Biochemist: A glutamate on one of the target's helices stands out, with an arginine, a tyrosine and a valine from the starting binder gathered around it. The target is an Hpt domain-containing protein from Hyphomicrobiales, possibly just one domain of it, and the binder is a nanobody, numbered sequentially along its chain.

Target: MAEDAAVLNEAHLDRQTMHNEALKVEILSLFVTEADRLLNQVKEAKTSSARGERVHALKGLARNVGAERLALAAARTEERLKAEGCDLAPLEAAVQEVVRYLART

Starting nanobody: DVQLVESGGGLVHPGGSLRLSCAASGRSISTQVMGWFRQAPGKDREFVAAISWSGGRRYYADSVQGRFTISRDNDKNSVYLQMNSLKPEDTAVYYCAAFGMIDPDNDPMLQFYWGRGTQVTVSS

Here is the predicted structure of the unmutated complex.
């Protein structure tokens, strides 16, 4: 449910990393790097189809690590690309939200 | 997929040294966190060491800190564990592991890939 979506689902991530803090730290570092790369590819895409593919990849990345609010923002962006064109501000804000969240820990 | 093959295990006296190698094939490990785990008989598999994809960050279990050194060579698609000052409690099967995103461009998934393990025995 959207109201229950976490910036980062820590329990999910802990299970995925076998409760190993070193692996968790490194996976989150990779996530930040890859989320930034994918967001830039979304911004740089020349066609709606290519942009949609990059948004879809970002959604998958977010779900994998438990960035649930980012995953929702990516899903909404996918729908908007079909209907309204290219307002990427909500997606970019969601990436920044999880990055700021990770910086506090 | 990635296949991991460990080598360098064996029997050594306490205080001795061994160097474990892990050769990866099938895919580059350049986007993977690489690590070593070990399992003694009757115990759960436990973390030993991990190294970031770039090699810039290294992590060790408290029980091996200062005695073990993890390293990687992405050009050789390999990871190493230098084990010094070995103790009987280091006796275990040592497993190489890769962890990270399988395909970061498409539909990334977090998965562990495990080697078959290599036996290390530290005994008088």
């Amino acid at each position: 449910m959207a109201e229950d979506a976490a910036v980062l689902n820590e329990a999910h991530l802990d299970r995925q990393t076998m409760h190993n803090e070193a692996l968790k730290v490194e996976i989150l570092s990779l996530f930040v790097t890859e989320a930034d790369r994918l967001l830039n590819q979304v911004k740089e895409a020349k066609t709606s189809s290519a942009r949609g593919e990059r948004v879809h990849a970002l959604k998958g990345l977010a779900r994998n690590v438990g960035a649930e609010r980012l995953a929702l923002a990516a899903a909404r962006t996918e729908e908007r690309l079909k209907a309204e064109g290219c307002d990427l501000a909500p997606l970019e804000a969601a990436v920044q939200e999880v990055v700021r969240y990770l910086a506090r820990t | 997929d990635v296949q991991l093959v460990e080598s360098g295990g064996g029997l050594v006296h306490p205080g001795g040294s061994l160097r474990l190698s892990c050769a990866a094939s099938g895919r580059s490990i350049s986007t993977q966190v690489m690590g070593w785990f070990r399992q003694a008989p009757g115990k759960d598999r436990e973390f030993v060491a991990a190294i970031s994809w770039s090699g810039g960050r290294r992590y060790y279990a408290d029980s091996v800190q200062g005695r073990f050194t993890i390293s990687r060579d992405n050009d050789k698609n390999s990871v190493y564990l230098q084990m010094n000052s070995l103790k009987p409690e280091d006796t275990a099967v040592y497993y190489c592991a890769a962890f990270g995103m399988i395909d970061p461009d498409n539909d990334p998934m977090l998965q562990f890939y495990w080697g078959r393990g290599t036996q290390v025995t530290v005994s008088s």

How do the two meet?

Structural biologist: All the structures and binding changes here are computer predictions, not bench measurements. That glutamate is the target's Glu26, facing CDR1 and CDR2. CDR3 covers a hydrophobic patch including the target's Leu23, Ile27, Leu30 and Leu61, and reaches its Arg37 and Arg54. Each trial is compared with the working design, the best so far.

Biochemist: What does T31G+Y59L+P104A do?

Structural biologist: Predicted binding is weaker. The binder's Tyr59, in CDR2, packs against the target's Ala22 and Glu26 and hydrogen-bonds to the latter, which leucine cannot do. Pro104 in CDR3 rests on target Glu34, while Thr31 in CDR1 has no consistent contact. The variant has no reliable pose, and no single substitution can be blamed.

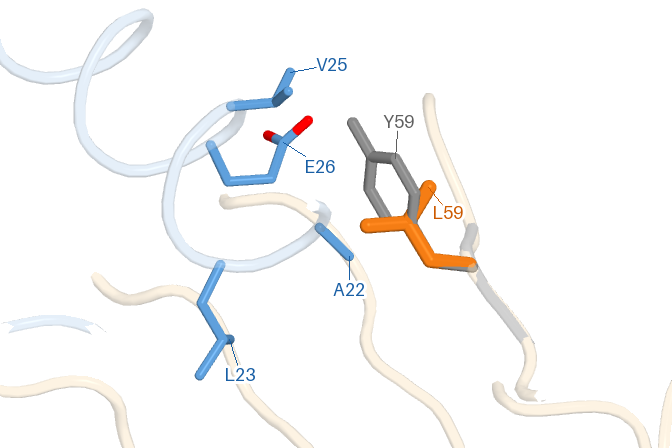
Y59L, overlaid on the earlier pose near target Ala22 and Glu26, with the old side chain gray, the new one orange and target residues blue. Dashes in these pictures mark polar contacts in a single prediction; a bond that most other predictions lack is treated as absent in the text.

Biochemist: And D105S, in CDR3?

Structural biologist: Predicted binding is about the same, so Asp105 stays. Serine replaces the salt bridge to the target's Arg37 with a hydrogen bond and keeps the backbone bond to Arg54, while binder Phe112 gains contact with target Thr17. The charge seems dispensable here.

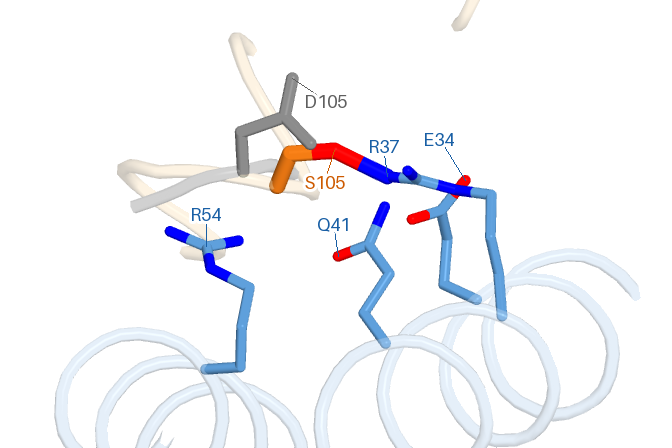
D105S beside target Arg37 and Arg54.

Biochemist: What about D105Y?

Structural biologist: That is computed to be unfavorable. Aspartate's salt bridge is given up, and tyrosine's placement is uncertain. Since serine is tolerated, bulk beside the target's arginines is a likelier problem than lost charge.

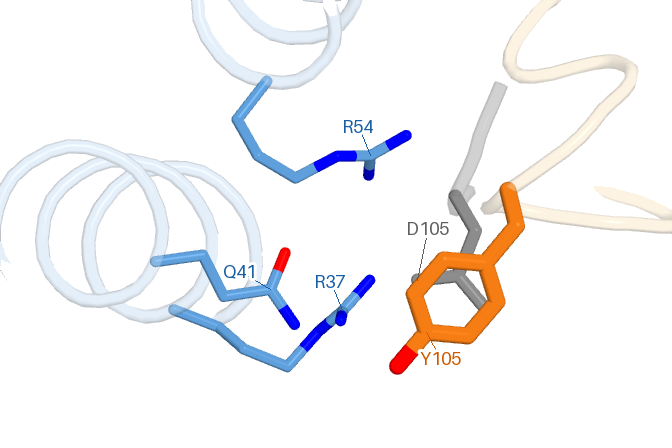
D105Y, overlaid on the earlier pose near target Arg37 and Arg54.

Biochemist: How does Y59V+D105V+N106I fare?

Structural biologist: It weakens predicted binding. Hydrophobic side chains replace the binder's polar partners for target Glu26 and Arg37, along with CDR3's Asn106, which only grazes target Arg54. No dependable pose emerges, and the effects can't be separated.

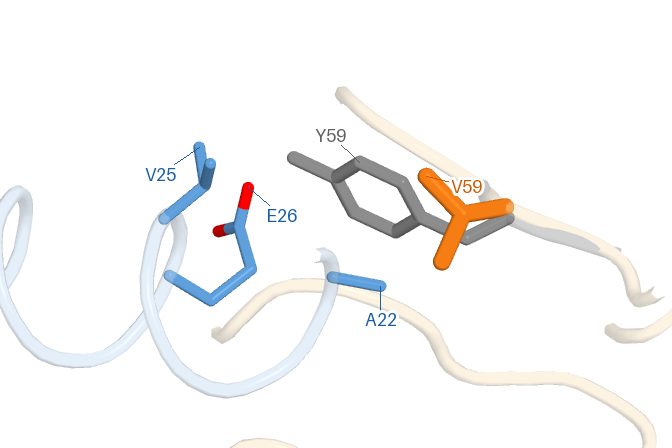
Y59V, overlaid on the earlier pose near target Ala22 and Glu26.

Biochemist: Suppose Y59N is made alone.

Structural biologist: Predicted binding is weaker, with no trustworthy pose. Asparagine can hydrogen-bond, but is probably too short to reproduce tyrosine's bond to the target's Glu26 and its packing against Ala22.

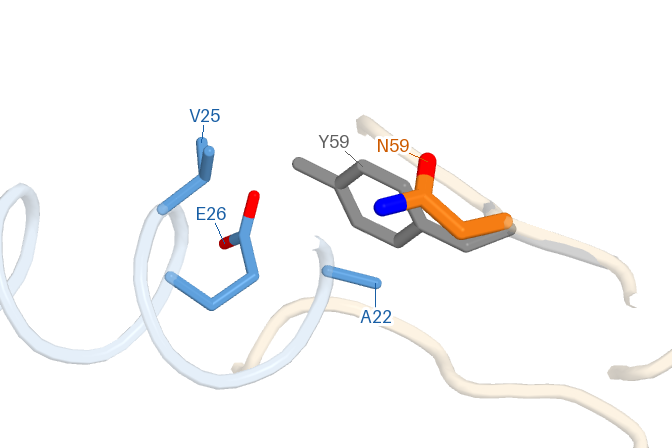
Y59N, overlaid on the earlier pose near target Ala22 and Glu26.

Biochemist: What happens with M101I, in CDR3?

Structural biologist: Predicted binding is stronger, and this becomes the working design. Methionine lies against the target's Leu30, Glu34 and Leu61, whereas isoleucine holds no consistent contact, so the contacts don't explain the gain. The branched side chain might stiffen the loop.

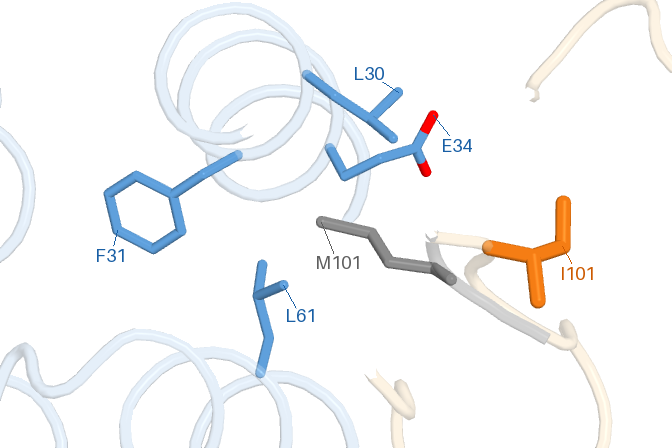
M101I among target Leu30, Phe31, Glu34 and Leu61.

Biochemist: And R57K+F99S+M109L?

Structural biologist: The combination is computed to be strongly unfavorable. The binder's Arg57, in CDR2, forms a salt bridge with target Glu26 and a hydrogen bond with Ser29. In CDR3, Phe99 covers target Thr17, Leu23 and Ile27, and Met109 just brushes Asn64. Losing the ring is a plausible cause, but there are three substitutions and no reliable pose.

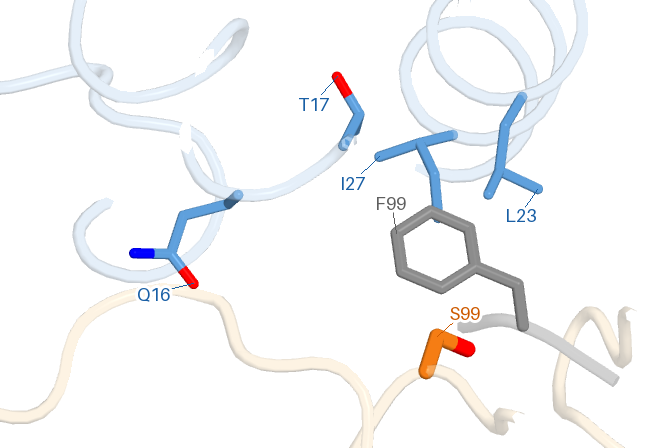
F99S near target Thr17, Leu23 and Ile27.

Biochemist: What does D107E bring to CDR3?

Structural biologist: No real change in predicted binding, so it isn't kept. Aspartate has no steady partner, and the longer glutamate only skims the target's His56. Meanwhile, binder Pro108 loses its backbone hydrogen bond to target Asn64.

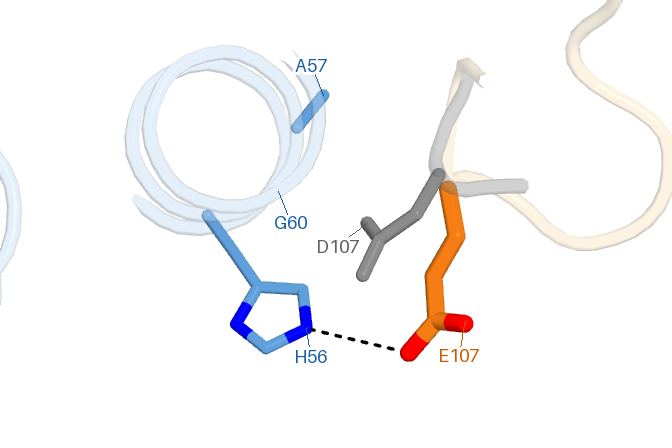
D107E near target His56 and Ala57.

Biochemist: And next door, P108V?

Structural biologist: It is computed to be roughly neutral, and proline stays. Both residues sit against the target's Ala57 and Leu61 and make the backbone bond to Asn64, so either compact hydrophobic side chain seems to serve.

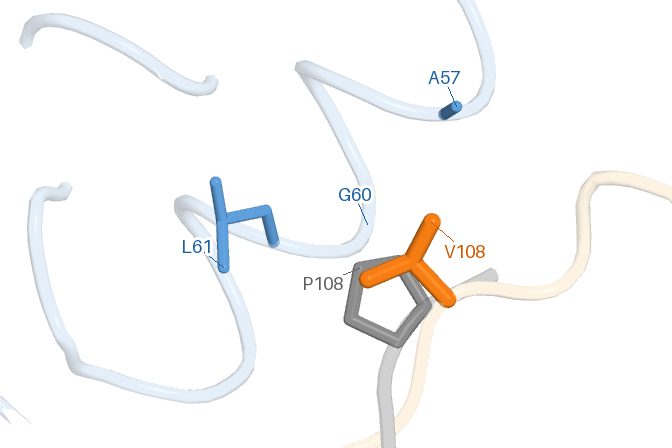
P108V beside target Ala57, Gly60 and Leu61.

Biochemist: How about G100S, also in CDR3?

Structural biologist: Predicted binding weakens. Glycine makes only glancing contact with the target's Ile27 and Leu30, and the serine variant can't be placed with confidence. There may be no room for a side chain, or the loop may need glycine's backbone freedom.

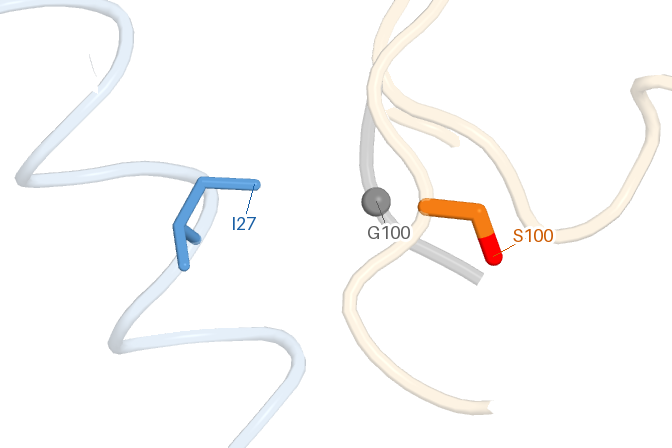
G100S next to target Ile27.

Biochemist: What comes of Y59K?

Structural biologist: Much weaker predicted binding, without a settled pose. Lysine might in principle pair with the target's Glu26, but it lacks tyrosine's flat packing surface. Taken with the asparagine result, this suggests the site prefers a ring that holds its hydrogen-bond donor in place.

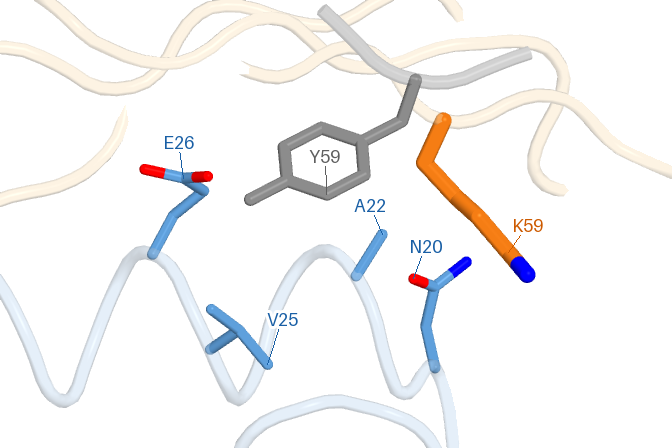
Y59K near target Ala22, Val25 and Glu26.

Biochemist: And W53P+D103E+P108V?

Structural biologist: This is computed to be favorable, and all three enter the working design. In CDR3, Asp103 has no steady contact, but the longer Glu103 forms salt bridges with the target's Arg37 and Arg54. Pro53 in CDR2 touches target Leu30 as tryptophan does, and Val108 keeps proline's contacts. Binder Ile101 also gains target Glu34, and binder Asn106 hydrogen-bonds to Arg54. The salt bridges are a likely contributor, though this trial doesn't isolate them.

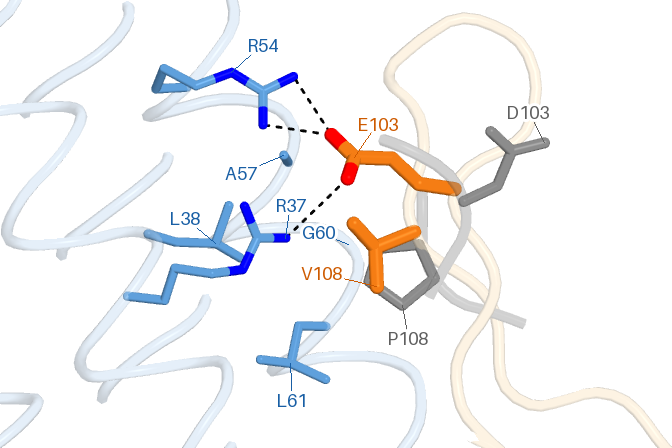
P108V and D103E with target Arg37, Arg54, Ala57 and Leu61.

Biochemist: What does F99D do?

Structural biologist: Predicted binding is far weaker, and the pose becomes uncertain. Phenylalanine lies on the target's Thr17, Leu23 and Ile27. Aspartate presumably both loses that packing and brings a charge to a largely hydrophobic surface.

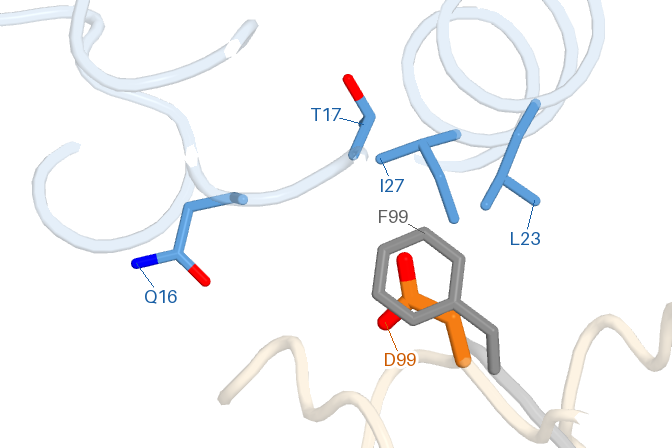
F99D near target Thr17, Leu23 and Ile27.

Biochemist: And F99S+E103F+V108A?

Structural biologist: That is computed to be very unfavorable. It removes the binder's ring from target Leu23 and Ile27, takes the acid away from Arg37 and Arg54, and shrinks the side chain facing Ala57 and Leu61. Any of these could contribute, and no credible pose remains to inspect.

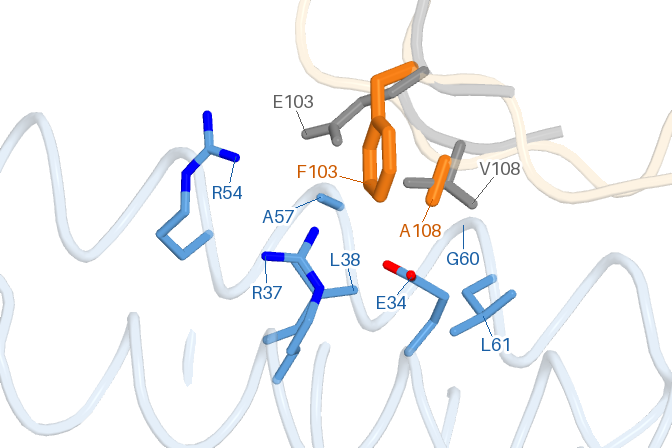
V108A and E103F with target Arg37, Arg54, Ala57 and Leu61.

Biochemist: What about E103G on its own?

Structural biologist: Predicted binding is weaker. Both salt bridges to the target's arginines disappear. Binder Val108 and Leu110 also lose their packing on target Ala57 and Asn64 respectively, although Ile101 picks up target Phe31. This supports the idea that glutamate anchors the loop.

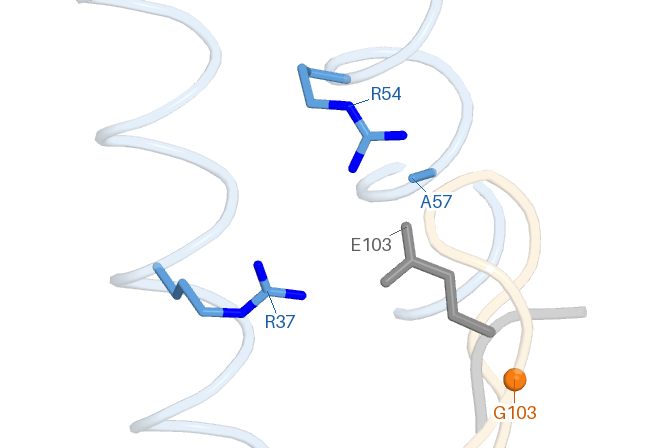
E103G beside target Arg37 and Arg54.

Biochemist: How does V33I, in CDR1, turn out?

Structural biologist: Predicted binding is much stronger, making this the working design. Valine touches only the target's Glu26, while isoleucine also reaches Ile27 and Leu30. The extra carbon appears to fill a hydrophobic gap, outweighing binder Leu110's lost contact with target Gln16.

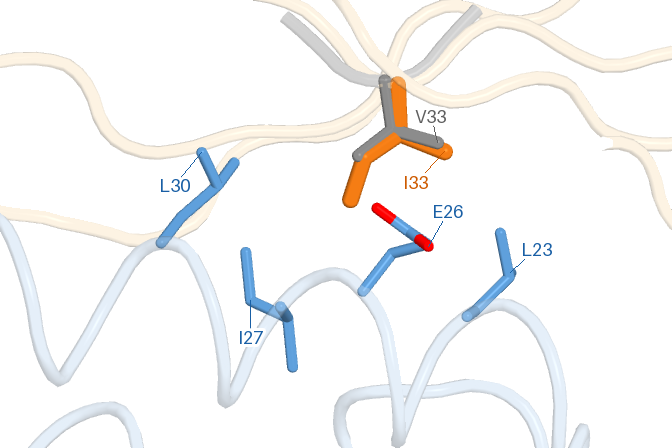
V33I against target Glu26, Ile27 and Leu30.

Biochemist: And A50T, in CDR2?

Structural biologist: It is computed to be highly unfavorable, so alanine stays. Alanine lightly touches the target's Ala22, and threonine presses against Leu23. An added contact isn't necessarily helpful: the branched side chain may crowd this spot or bury its hydroxyl without a partner.

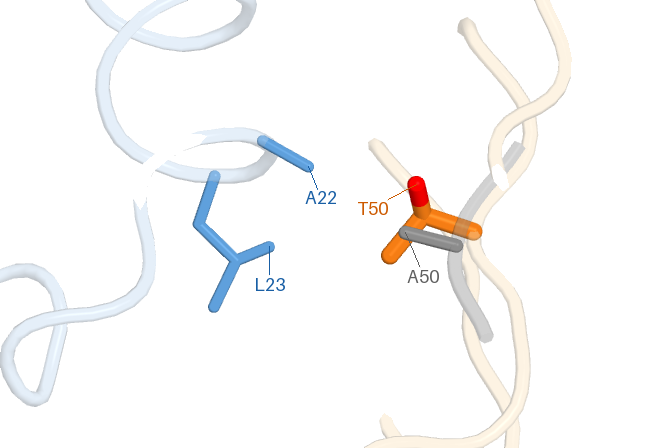
A50T beside target Ala22 and Leu23.

Biochemist: Which design comes out best overall?

Structural biologist: The one carrying V33I+W53P+M101I+D103E+P108V. Its predicted binding is far stronger than the starting design's, and its interface is modelled with confidence.

Final nanobody: DVQLVESGGGLVHPGGSLRLSCAASGRSISTQIMGWFRQAPGKDREFVAAISPSGGRRYYADSVQGRFTISRDNDKNSVYLQMNSLKPEDTAVYYCAAFGIIEPDNDVMLQFYWGRGTQVTVSS

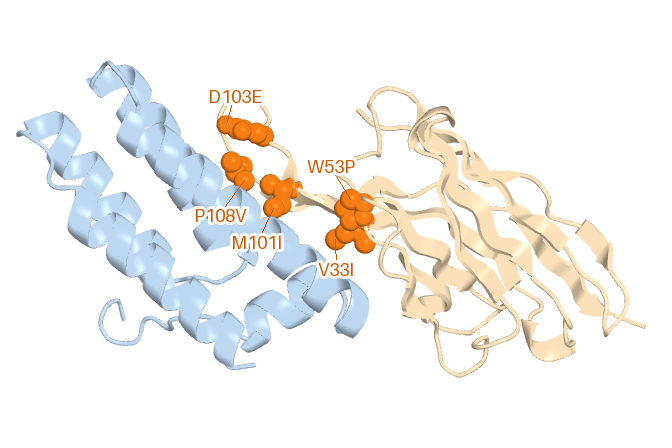
The whole final complex, with the target pale blue, the binder pale orange and side chains that differ from the start as orange spheres.

Biochemist: So what does this target want from a binder?

Structural biologist: The predictions favor close hydrophobic packing flanked by polar anchors. Binder Ile33 and Phe99 together cover the target's Leu23, Ile27 and Leu30. Isoleucine is preferred to methionine at binder position 101, and in the final model it touches target Leu30, Glu34 and Leu61. Proline or valine suits position 108, while binder Leu110, Phe112 and Trp114 extend the packing, the aromatic pair reaching target Met18.

On one flank, the target's Glu26 takes a hydrogen bond from binder Tyr59 and a salt bridge from Arg57. On the other, its Arg37 and Arg54 favor a glutamate at binder position 103, even with the target's like-charged Glu34 nearby.

The predictions argue against replacing the binder's Tyr59, putting a small polar or charged residue at 99, stripping the acid from 103, placing a bulky ring at 105, or enlarging Ala50 or Gly100.